The starting design is an antibody Fv directed at an ORF6N domain-containing protein from Enterobacterales. Residues are numbered sequentially along each chain, not by an antibody scheme.

Target: MPVLEWLGVRVVTTETLARGYGTETIRIRQNHHENKVRFVEGKHFFKVIGDELKNLRVALNYSQNPVSPKARSLILWTERGAARHAKMLETDQ

Starting design: VH: EVQLQESGPGLAKPSQTLSLTCSVTGSSITDDVWNWIRKFPGNKLEYMGYIGQSGSTNYNPSLKSQISITRDTSKNHYYLQLNSVTTEDTATYYCARAKVEDRIFVVWGTGTTVTVSS VL: DIVLTQSPASLPVSLGQRATISCRASKSVQYSDTDYLHWYQQKPGQPPKPLIYLASKLESGVPARFSGSGSGTDFTLNIHPVEEEDAATYYCQHSRNTFATFGGGTKLEIK

A model of the two together, with the target as the first chain:
């Protein structure tokens, strides 16, 4: 999988994270929603909106990671955010 | 603790390439985003650019034709190269690391002064 | 590009008085409802030292006589009461987008 960077930090989409952990994207989104206080913006994830999202959508379409044209935001997970998801998903098993 | 230290020639001539080194201790350079910032004699600060966790770079547009930032992960160093310097490049050069969450620069080197003169 | 304009460029102030430094951005530094605007102090022979992050939050170890306020495009650093060790140059910096930029600096001088 190509390595994405956001502001110099390695990141992955929710789709890539779900594939990497062998789970569904809905489970990643639910885990984030149910545990919002455990995930800090800038540390565990970036929320991409506005003009930055428009530019990123073009790049992601080229790399075959399309974003819905209706989406108003995109979450990019850092290594710390990905690791936090992994730990929580392990304890659910 | 993370420490940064710049080193460089002190003096350069116009049209030369300026090369500076930042030595990093207390952290691996592949784990963070590493920055160059300079201060001109009139006390103005200029952000120059960074090298990211994967080695990708981002430069201040005003410097894009001159600047190159690279790294050597085995030495835990990163570098600044400025091509075709002029007297306007006389400055104190800092390497710096920011907090990830807000990108305020909290760890700085002591700075190295470079004078560009004939 | 977001340009930060500081005023005044030079600020003479008496001990015990209030120093007020302005930073104005050409475009909003707000992203996802957070103001990515920071303040630094730099004394001669030293690197810049962070004072205030995210417009109004005090860095650890910074005296309470420093405070920051503002939102969007207009920001203020206040120092009250001014003490002798506060003689320095002060900079604002934004981290709203891909690369940072700094304000032009304000030199605080004790009268």

Nothing here is measured in a lab: structures and outcomes alike are computed.

The heavy chain sits on the target stretch from Glu5 to Arg10. Heavy Tyr50 and Gln53 hydrogen-bond to its backbone, Ser54 and Ser56 bond to target Glu5, and heavy Val33 and Arg103 pack against target Gly8 and Leu7, respectively. Light Tyr31 meets the target backbone at Lys47 and Ile49, while light Arg96 forms a salt bridge with target Glu52. Each trial is compared with the reference, the best design so far.

Trial 1 is heavy Y50Q, and per the model, binding moves downward. In CDR-H2, Tyr50 packs on target Leu7 and Gly8 and hydrogen-bonds to the Gly8 backbone. The variant has no reliable pose, but glutamine probably lacks the reach and flat surface to do both jobs.

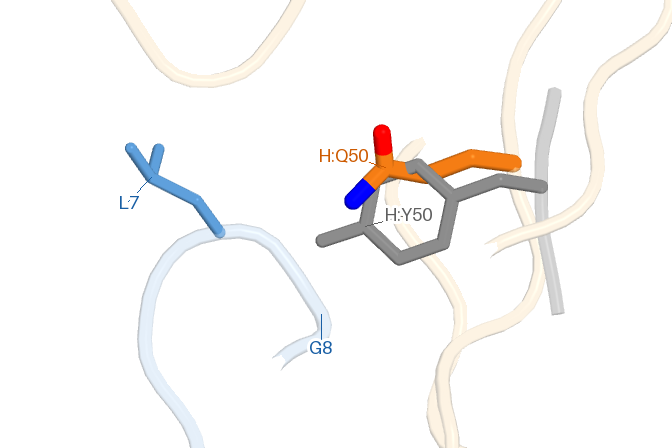
Heavy Y50Q near target Leu7 and Gly8, with the old side chain gray, the new one orange and target residues blue. Dashes in these pictures mark polar contacts in a single prediction; a bond that most other predictions lack is treated as absent in the text.

Trial 2, heavy Q53T/G55R/E101T, shows a steep decline in affinity in silico. Heavy Gln53 hydrogen-bonds to target Gly8 and Arg10 and packs on Val9 and Arg10. Heavy Gly55 grazes target Glu5, and heavy Glu101 rests on target Gly42. The variant cannot be placed with confidence, and no single swap can be blamed.

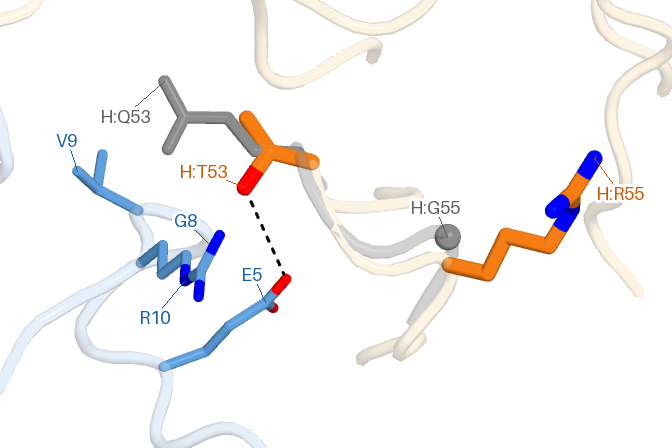
Heavy Q53T/G55R near target Glu5, Gly8, Val9 and Arg10.

Trial 3 is heavy V33G, which is predicted to bind far more loosely than the reference. Val33, in CDR-H1, packs on target Gly8. No dependable pose emerges, but setting one glycine opposite another plausibly leaves a gap where valine supplies nonpolar contact.

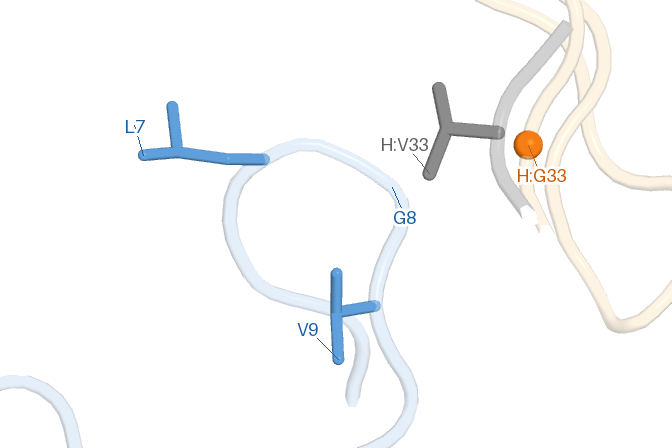
Heavy V33G laid onto the reference pose, beside target Leu7, Gly8 and Val9.

With light Y31F in trial 4, modelled binding weakens. Phenylalanine keeps this CDR-L1 position packed on target Ile49 and adds packing on Glu41 and Lys47, but the hydrogen bonds to the Lys47 and Ile49 backbone disappear. The tyrosine hydroxyl appears to be worth more than the extra packing.

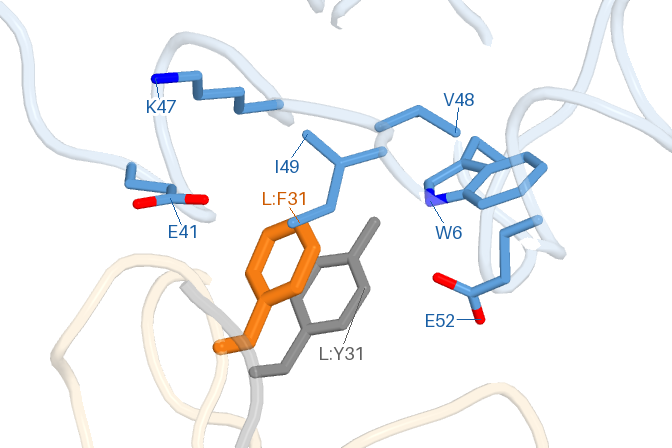
Light Y31F among target Glu41, Lys47 and Ile49.

In trial 5, the heavy R103A variant's computed affinity falls far below the reference. Arg103, in CDR-H3, packs on target Leu7, and the alanine variant has no trustworthy pose. Arginine's long aliphatic stem probably covers the leucine in a way a methyl group cannot.

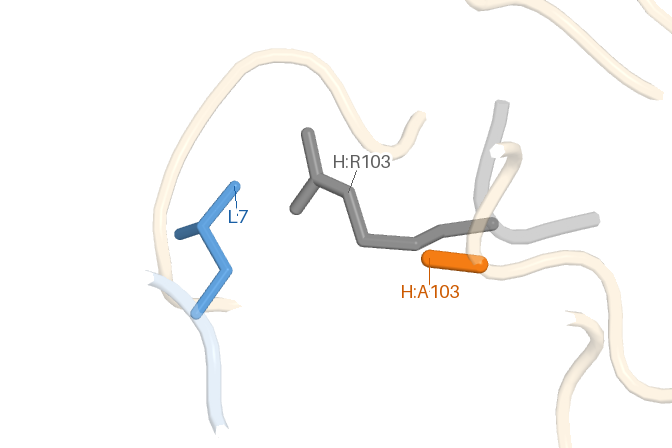
Heavy R103A beside target Leu7.

Trial 6, heavy Y50P/E101S, is expected to bind much more loosely, and its placement is uncertain. Proline offers neither the aromatic ring nor the hydroxyl that Tyr50 presents to target Leu7 and Gly8, while serine shortens the side chain resting on target Gly42. The result agrees with trial 1 without separating the swaps.

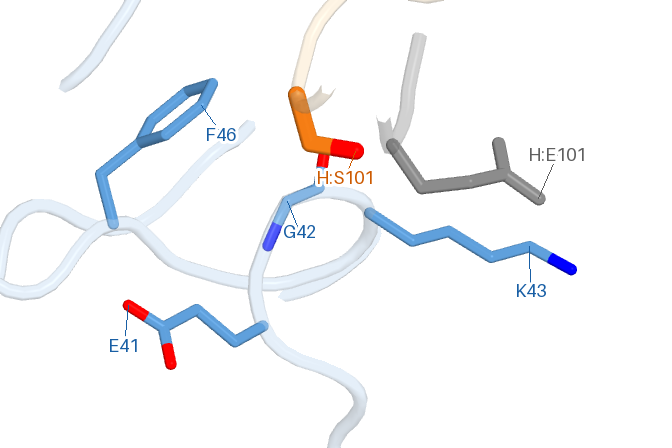
Heavy E101S laid onto the reference pose, near target Glu41, Gly42 and Lys43.

Trial 7 is light Y31K/S32R, and per the model, binding drops. Where light Ser32 makes only glancing contact, arginine forms a salt bridge with target Glu41, packs on Lys47 and bonds to its backbone. However, light Lys31 loses the tyrosine's hydrogen bonds and packing, and light Arg96 loses its bridge to target Glu52. The new contacts apparently do not cover those losses.

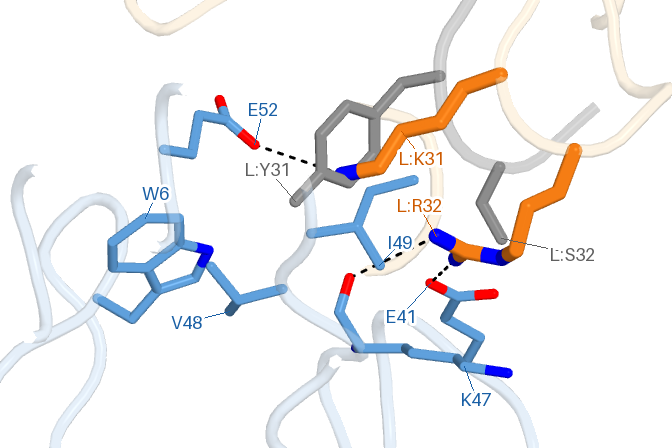
Light Y31K/S32R among target Glu41, Lys47, Ile49 and Glu52.

Trial 8, heavy T30D, is on par with the reference in silico. This CDR-H1 position hydrogen-bonds to target Arg10 through its own backbone, which aspartate does just as threonine does. The added charge finds no partner, and the reference stays.

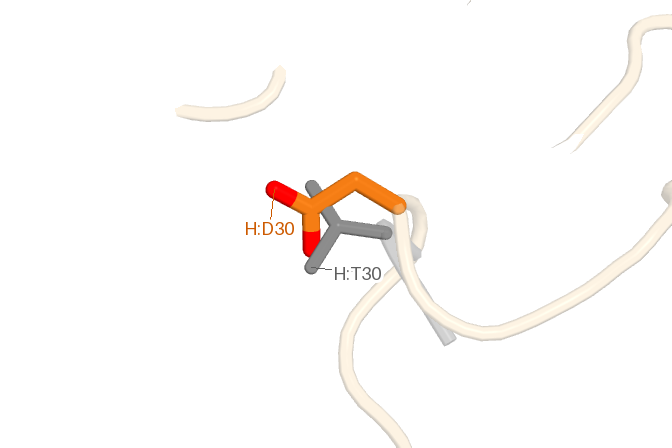
Heavy T30D, with no target residue close enough to be drawn.

Trial 9 is heavy E101T alone, predicted to bind more tightly, and it becomes the reference. Glutamate packs on target Gly42, whereas threonine only brushes the loop from Val40 to Lys43, so the contacts do not explain the gain. Removing a negative charge near target Glu41 may help. The result also points to the CDR-H2 swaps as the likelier trouble in trial 2.

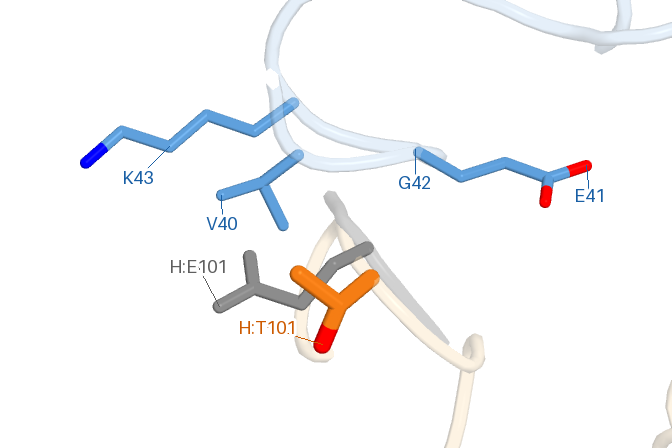
Heavy E101T beside target Val40, Glu41, Gly42 and Lys43.

Trial 10 combines heavy G52L/S56T with light Y31V, and modelled binding falls sharply, leaving no credible pose. Heavy Gly52 lies close to target Glu5 and Gly8, where leucine may not fit. Threonine adds bulk where heavy Ser56 bonds to target Glu5, and valine cannot make the side-chain hydrogen bonds of light Tyr31. Any of these could contribute.

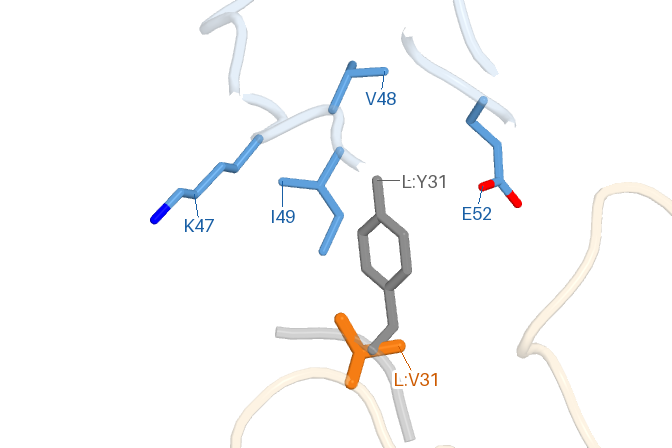
Light Y31V laid onto the reference pose, near target Lys47, Ile49 and Glu52.

In trial 11, heavy V100E with light D35N has much lower computed affinity. Heavy Glu100 keeps valine's packing on target Lys43 and adds a salt bridge to Arg80, while light position 35 has no steady contact before or after. The pose shifts, however, and CDR-H3 gains contacts with target Val9 and Gly42. Meanwhile heavy Gln53 loses its backbone bond to target Arg10, heavy Ser54 its packing on target Glu5, and light Tyr31 its bond to target Lys47. Those losses seem to outweigh the gains, though which swap causes them is unclear.

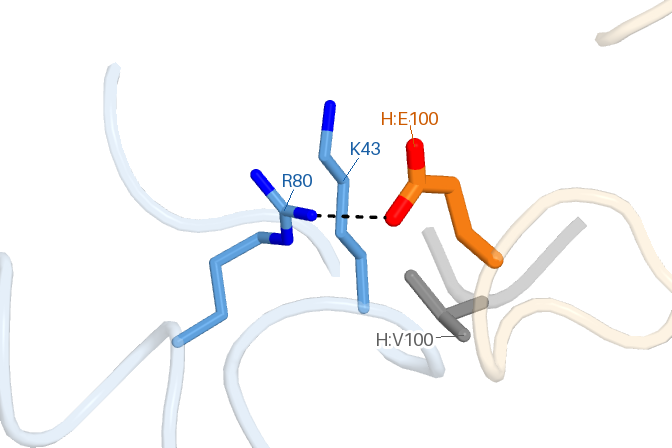
Heavy V100E near target Lys43 and Arg80, with the old binder laid onto the new pose.

Trial 12, heavy V33Y/Q53H/R103M, is predicted to be far looser than the reference. It alters the residues that meet target Leu7 through Arg10, and the variant finds no convincing pose. Tyrosine may crowd target Gly8, and histidine may not reproduce glutamine's bond to the Arg10 backbone, but the effects cannot be separated.

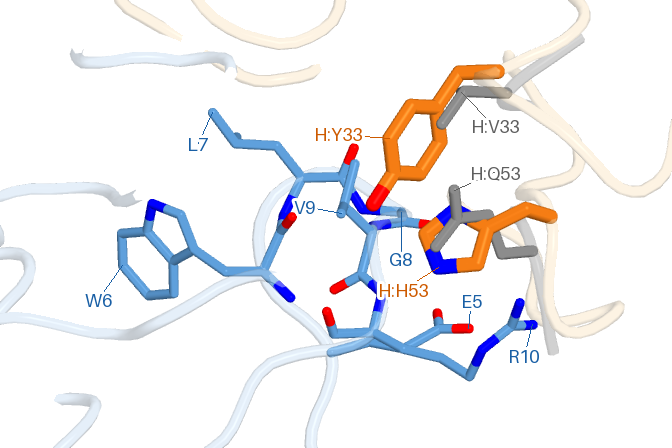
Heavy V33Y/Q53H laid onto the reference pose, along target Glu5 to Arg10.

Trial 13 is light S32G/T98A, which moves modelled binding upward and is carried forward. Light Ser32 skims target Lys47 and Ile49, and glycine skims only Ile49. Light position 98, in CDR-L3, just reaches target Leu7 with either residue. Smaller side chains may let the loops settle, but the contacts show no clear cause.

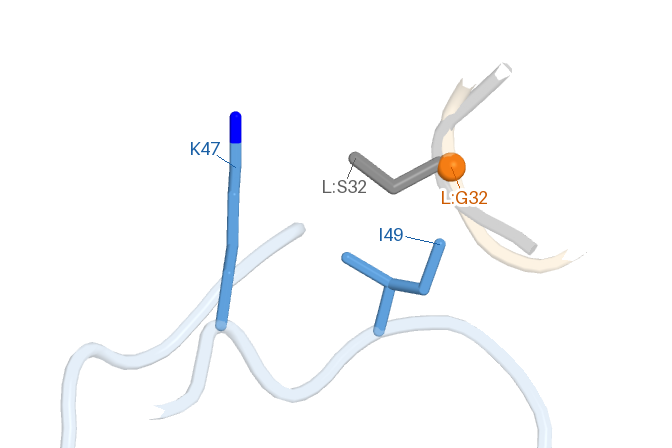
Light S32G near target Lys47 and Ile49.

In trial 14, heavy G52S/Q53L, affinity declines steeply in silico and the pose is unresolved. Serine adds a side chain close to target Glu5 and Gly8, and leucine cannot hydrogen-bond through its side chain to the Arg10 backbone. Both explanations fit the earlier trials at these positions, but neither is isolated.

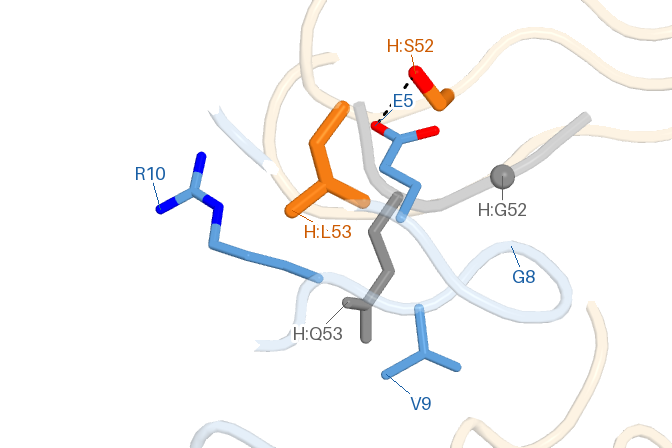
Heavy G52S/Q53L near target Glu5, Gly8, Val9 and Arg10.

Trial 15, heavy A98R/V100E/I104R, is predicted to bind more tightly and becomes the reference. At the base of CDR-H3, Arg98 hydrogen-bonds to the backbone of target Leu7, where alanine has no steady contact. Heavy Glu100 trades valine's packing on target Lys43 for packing and a salt bridge with Arg80. Heavy position 104 makes no lasting contact either way. V100E also features in trial 11, so its value probably depends on the swaps around it.

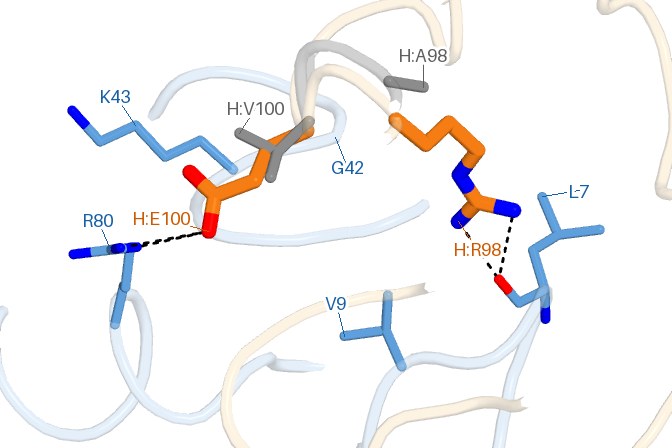
Heavy A98R/V100E among target Leu7, Lys43 and Arg80.

Trial 16 is heavy R98T, and per the model, binding drops a long way. Threonine loses the bond to the target Leu7 backbone, and heavy Glu100 stops packing on target Arg80. New contacts between heavy Thr101 and target Gly42 do not compensate. This single swap shows that Arg98 matters in this setting, probably for its reach and perhaps for positioning the loop.

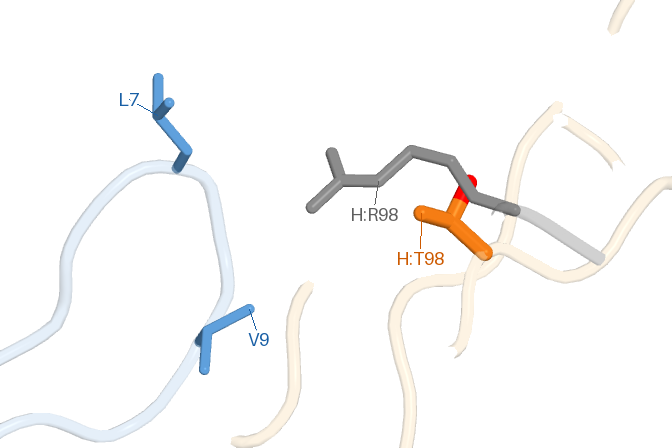
Heavy R98T near target Leu7 and Val9.

The best design overall is that of trial 15, carrying heavy A98R/V100E/E101T/I104R and light S32G/T98A. Its predicted binding is far better than the start's, with moderate confidence in the modelled interface.

Final design: VH: EVQLQESGPGLAKPSQTLSLTCSVTGSSITDDVWNWIRKFPGNKLEYMGYIGQSGSTNYNPSLKSQISITRDTSKNHYYLQLNSVTTEDTATYYCARRKETDRRFVVWGTGTTVTVSS VL: DIVLTQSPASLPVSLGQRATISCRASKSVQYGDTDYLHWYQQKPGQPPKPLIYLASKLESGVPARFSGSGSGTDFTLNIHPVEEEDAATYYCQHSRNAFATFGGGTKLEIK

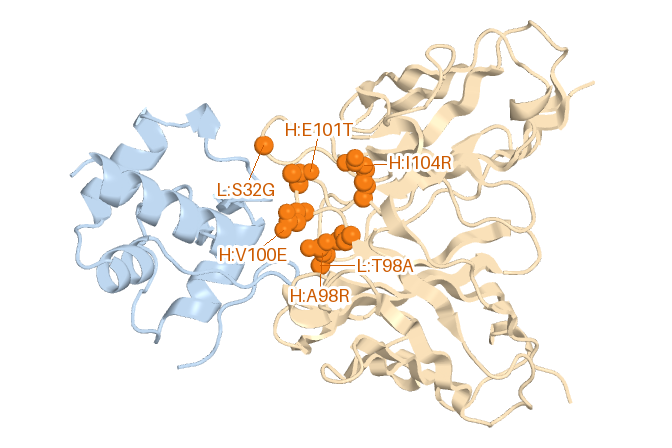
The final complex, target pale blue and binder pale orange, with side chains changed from the start as orange spheres.

The predictions favor a binder that satisfies the target's exposed backbone and packs closely around Leu7 and Gly8. Single swaps support a long hydrogen-bond donor at heavy Arg98, a hydroxyl-bearing ring at heavy Tyr50, a compact nonpolar group at heavy Val33 and a long side chain at heavy Arg103. They also support tyrosine at light 31, facing the target backbone at Lys47 and Ile49, and threonine over glutamate at heavy 101.

With less direct evidence, the predictions favor keeping heavy Gly52 and Gln53, the heavy serines that bond to target Glu5, and small residues at light 32 and 98. Salt bridges from heavy Glu100 to target Arg80 and from light Arg96 to target Glu52 complete the interface, and heavy 30 tolerates aspartate. Avoid shortening the side chains that meet target Leu7 and Gly8, crowding CDR-H2, or gaining a salt bridge at the cost of established backbone hydrogen bonds.